# Reshaping a minibinder for an HTH cro/C1-type protein

We begin with a 68-residue minibinder that laid two helices against its target, an HTH cro/C1-type domain-containing protein from Gammaproteobacteria. Every structure and binding outcome here was computed rather than measured.

The target: MKGFFPVQCTTTLHKIGLLVKEARLRLSIRQVDLAEQADISLRAVRHIEAGNAEGVSLRDFMMALFTLGITDRVFQSLNEDPAFTSRFLDTAGDKRVRLPKSRSEDF

The starting design: PTPEQKRELRRKFRKFMAAGGKFVAAARAYRAAGLTDPEVAREFERRLDEWEAAWFSTLDLYEIMVNQ

The binder's first helix ran from target A92, past F88, F84 and F75, to F66. Its second came back across target R59, M62 and L58 toward F4, P6 and K2. Each variant was compared with the baseline, meaning the best design up to that point.

## 1. F to V at position 16

Let's start in the first helix, where binder F16 rested against target F84. Substituting valine appeared to impair predicted binding severely. No reliable pose emerged, so we can only infer that a short, branched side chain filled the space or supported the helix poorly. F16 stayed.

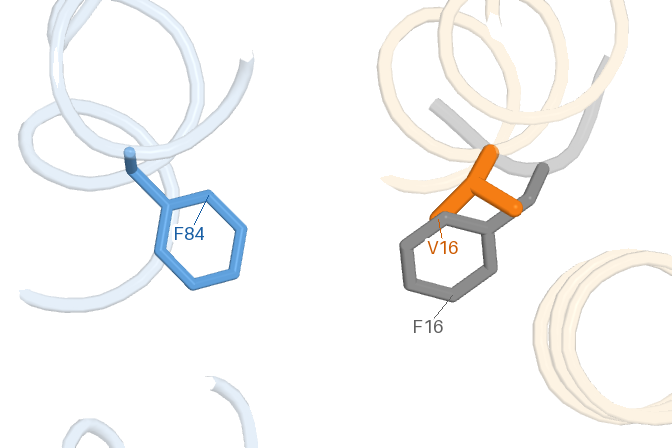
F to V at position 16 beside target F84, with the old side chain gray, the new one orange and target residues blue. Throughout, dashed lines are the polar contacts of just the one model drawn; some don't hold up in repeat predictions, and the text doesn't count them.

## 2. D to N at position 60

In the second helix, binder D60 formed a salt bridge with target K2. Under the substitution to asparagine, computed affinity moved upward.

N60 held K2 through a hydrogen bond, suggesting that a neutral polar partner was enough. Elsewhere, binder R10 gained target L89 and binder L9 lost target A92, so the cause may not have been purely local. N60 entered the baseline.

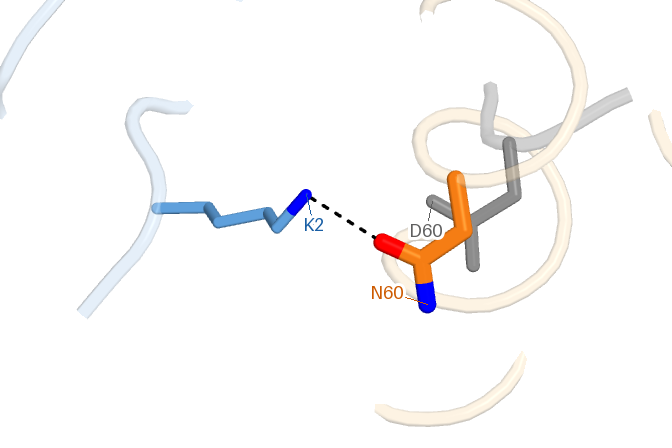
D to N at position 60, beside target K2.

## 3. A to P at position 27

Binder A27 sat within the first helix, against target F66. The proline variant was predicted to leave the binder far less able to bind. It could not be placed with confidence. Proline lacks the backbone hydrogen that a helix relies on, and probably distorted a closely fitted stretch. Alanine remained.

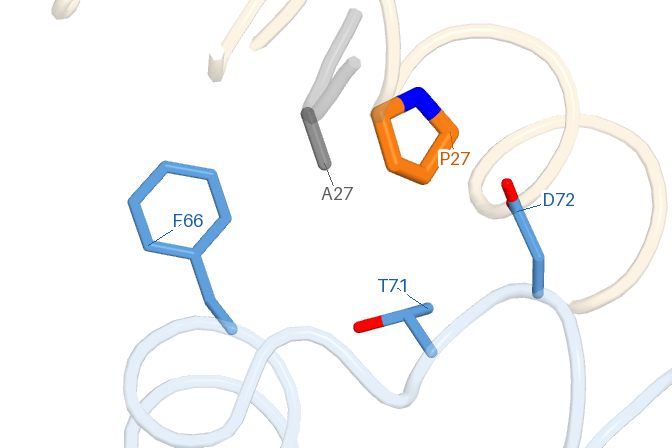
A to P at position 27, with target F66, T71 and D72.

## 4. M to N at position 17

Binder M17, also in the first helix, touched target F75 and N79. Asparagine probably left the binder binding much less tightly, according to the calculations. No dependable complex resulted; perhaps the short amide could not replace methionine's flexible, greasy reach. The baseline kept M17.

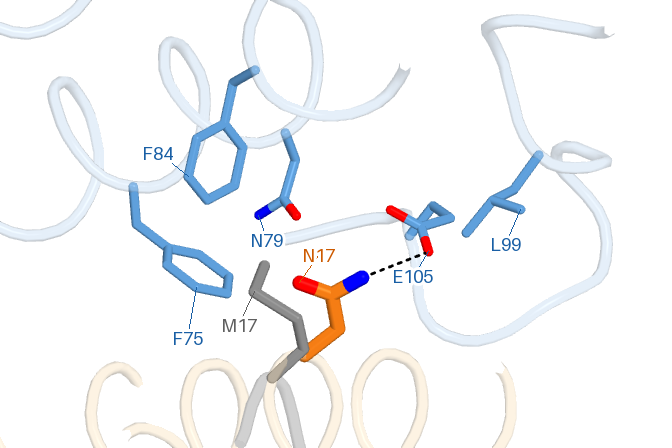
M to N at position 17, with target residues including F75, N79 and F84.

## 5. R to I at position 10

Earlier in that helix, binder R10 leaned on target L89. The sequence containing isoleucine was predicted to bind far more loosely. Its placement was uncertain, leaving us to guess whether arginine's length, charge or helix preference mattered. R10 was retained.

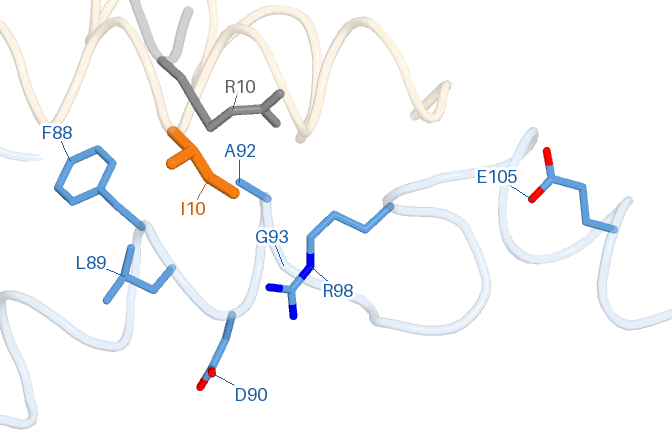
R to I at position 10, with target residues including F88, L89 and D90.

## 6. Y to L at position 30

Near the first helix's end, binder Y30 lay against target F66. Our calculations indicated that leucine disfavored complex formation. Notice that L30 still reached F66: a broad aromatic ring probably covered it better. Tyrosine stayed.

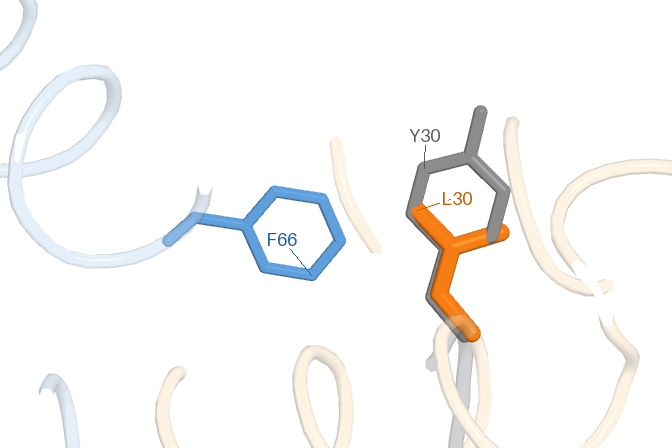
Y to L at position 30, beside target F66.

## 7. Y to I at position 62

Now to the second helix, where binder Y62 spanned target P6, R87 and F88. Isoleucine appeared to impair modelled binding.

Of those partners, I62 kept only F88, while binder L9 lost target F88, and binder F16 and W55 lost target F84. The ring likely tied the target's early loop to its late helix, steadying nearby packing. Y62 remained.

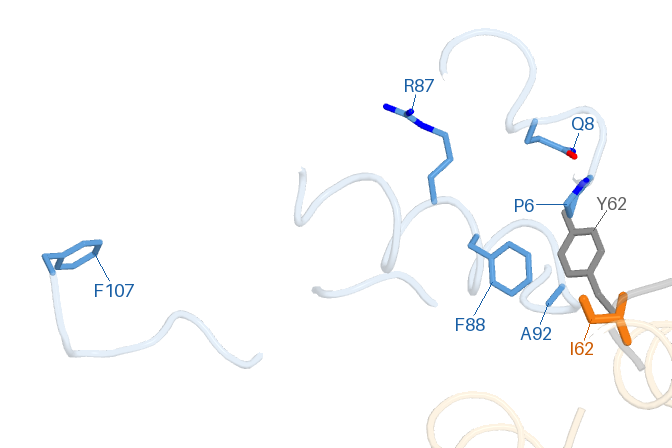
Y to I at position 62, with target residues including P6, R87 and F88.

## 8. R to I at position 31

Binder R31, in the first helix, touched target F66 and hydrogen-bonded to its backbone. Under the isoleucine substitution, predicted affinity moved sharply downward. There was no trustworthy pose to inspect, but isoleucine's side chain cannot donate a hydrogen bond, which may explain the loss. The baseline was unchanged.

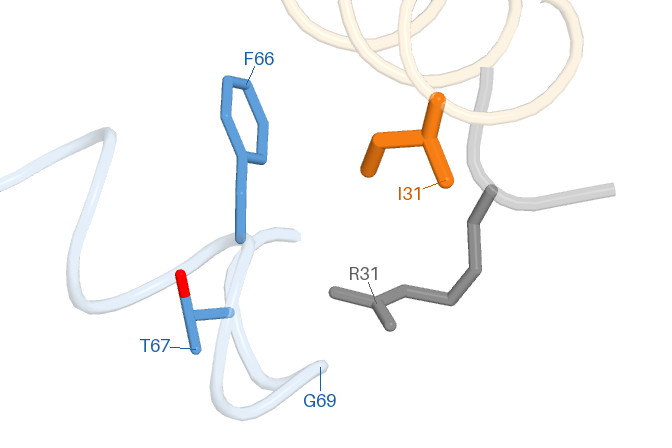
R to I at position 31, with target F66, T67 and G69.

## 9. W to L at position 51

Midway along the second helix, binder W51 met a hydrophobic patch formed by target L58, M62 and F75. The leucine variant was predicted to leave the binder far better able to bind.

L51 kept the same partners. Binder V24 gained target T71 and binder R28 gained target D72, while binder F16 lost target F84 and binder M17 lost target F75. Plausibly, tryptophan had been too bulky, and leucine let the first helix settle differently. L51 joined N60 in the baseline.

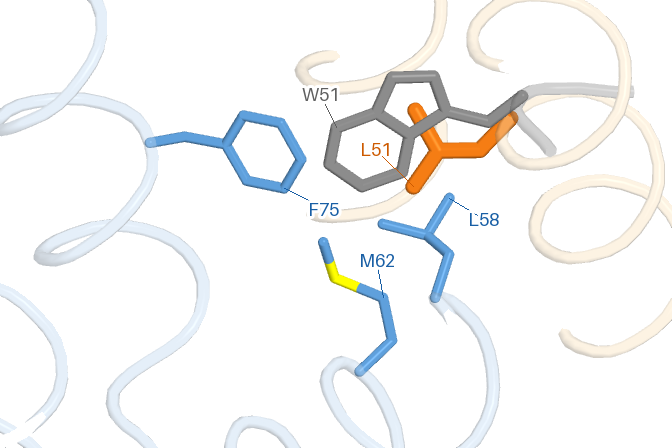
W to L at position 51, with target L58, M62 and F75.

## 10. F to N at position 56

In this baseline, binder F56 on the second helix had no consistent target partner. By the calculations, asparagine probably left the binder binding more tightly.

N56 had no lasting contact either. Binder Y62 gained a hydrogen bond to target Q8, while binder R28 and W55 lost packing against target D72 and F5, respectively. A polar residue may have suited an exposed position, though the contacts offered no direct explanation. N56 was carried forward.

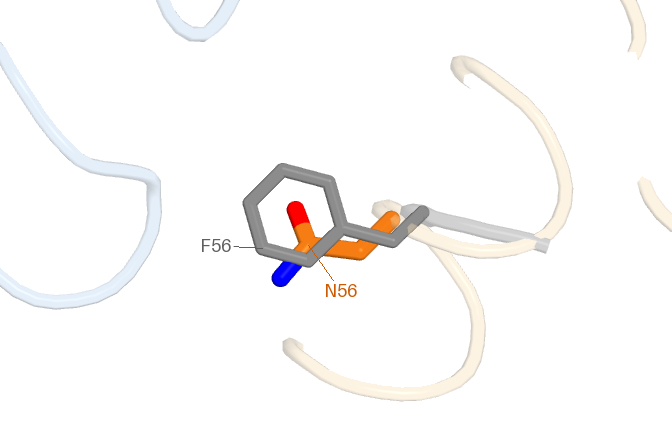
F to N at position 56, with no target residue near enough to draw.

## 11. F to I at position 13

Back in the first helix, binder F13 nestled among target F84, T85, F88 and L89. The sequence containing isoleucine was computed to bind more loosely.

I13 retained only T85 and F88. Other contacts shifted both ways: binder W55, for example, traded target P6 for F4. The smaller side chain presumably could not span this helical face. F13 stayed.

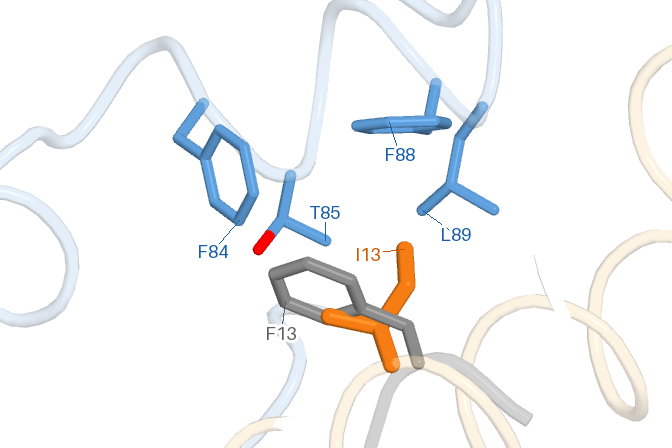
F to I at position 13, with target F84, T85, F88 and L89.

## 12. V to T at position 66

At the second helix's tip, binder V66 only grazed target Q8. Our calculations indicated that threonine was roughly neutral toward complex formation. T66 made no persistent contact, and a new salt bridge from binder E63 to target K2 brought no evident benefit. The tip seemed peripheral, and V66 remained.

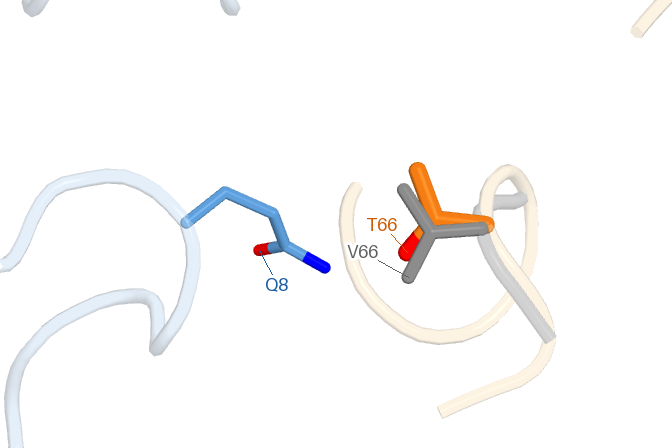
V to T at position 66, near target Q8.

## 13. V to H at position 66

What about histidine in place of that same valine, at the fringe of target Q8? It appeared to have essentially no effect on predicted binding. H66 also found no steady partner, again suggesting that this position contributed little. The baseline kept valine.

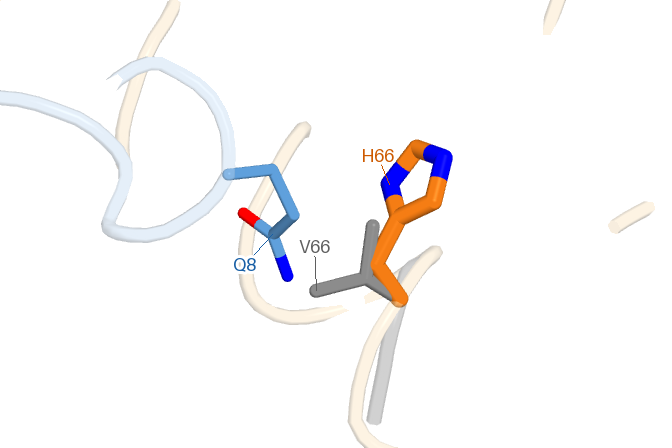
V to H at position 66, near target Q8.

## 14. D to E at position 49

Binder D49, in the second helix, formed a salt bridge with target R59. With the longer glutamate, computed affinity hardly moved. Yet the bridge was gone. Perhaps it was dispensable because binder E45 also paired with target R59. D49 was retained.

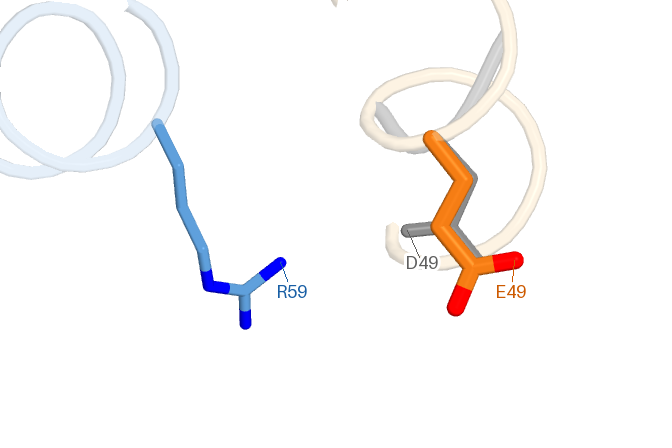
D to E at position 49, near target R59.

## 15. A to L at position 27

We return to binder A27, whose methyl group faced target F66. The leucine variant was predicted to leave the binder much less able to bind.

L27 reached target M63 as well as F66, but the pose shifted. Binder F13 left target F88 and L89 for L78 and N79, and binder R10 lost target L89. As with proline, the likely problem was disruption of a snug fit, this time through bulk. Alanine stayed.

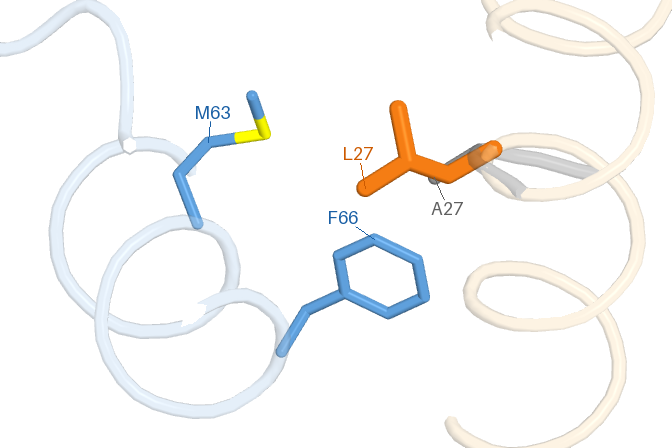
A to L at position 27, with target M63 and F66 and the old binder overlaid on the new pose.

## 16. L to D at position 35

In the loop between the helices, binder L35 touched target F66. In the modelled complex, aspartate probably left the binder binding about as tightly. D35 had no stable target contact, but binder R31 gained packing against F66, possibly compensating. The substitution was not adopted.

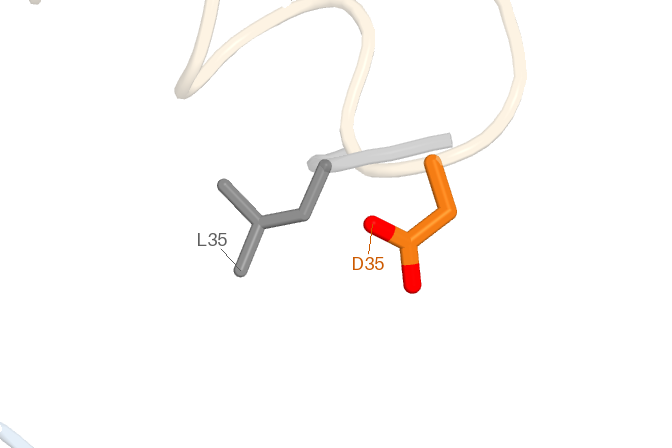
L to D at position 35, with the old binder overlaid on the new pose and no target residue near enough to draw.

## What this target wants from a binder

The best design combined D to N at position 60, W to L at position 51 and F to N at position 56. It had a confidently modelled interface and was predicted to bind far better than the start.

Its sequence: PTPEQKRELRRKFRKFMAAGGKFVAAARAYRAAGLTDPEVAREFERRLDELEAAWNSTLNLYEIMVNQ

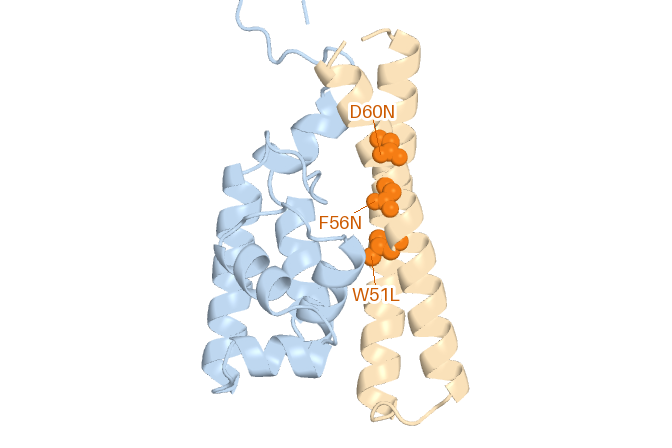
The final complex, with the target pale blue, the binder pale orange and the substituted side chains as orange spheres.

So what should you take away? The predictions favored aromatic rings at binder positions 13, 16, 30 and 62, against a surface rich in phenylalanine: target F66, F75, F84 and F88. At position 51, however, they preferred leucine to tryptophan. Binder F23, F44, L48 and W55 also lined the interface, but went untested.

Around target F66, they favored a small alanine at binder position 27 and a hydrogen-bonding arginine at 31. Elsewhere on the binder, they preferred the long side chains of R10 and M17, and neutral, polar asparagine at 56 and 60. Positions 35, 49 and 66 tolerated what was tried.

On this computed evidence, avoid proline or bulk at position 27, shortening the side chains at 10, 17 or 31, and trading the favored rings for smaller aliphatic groups.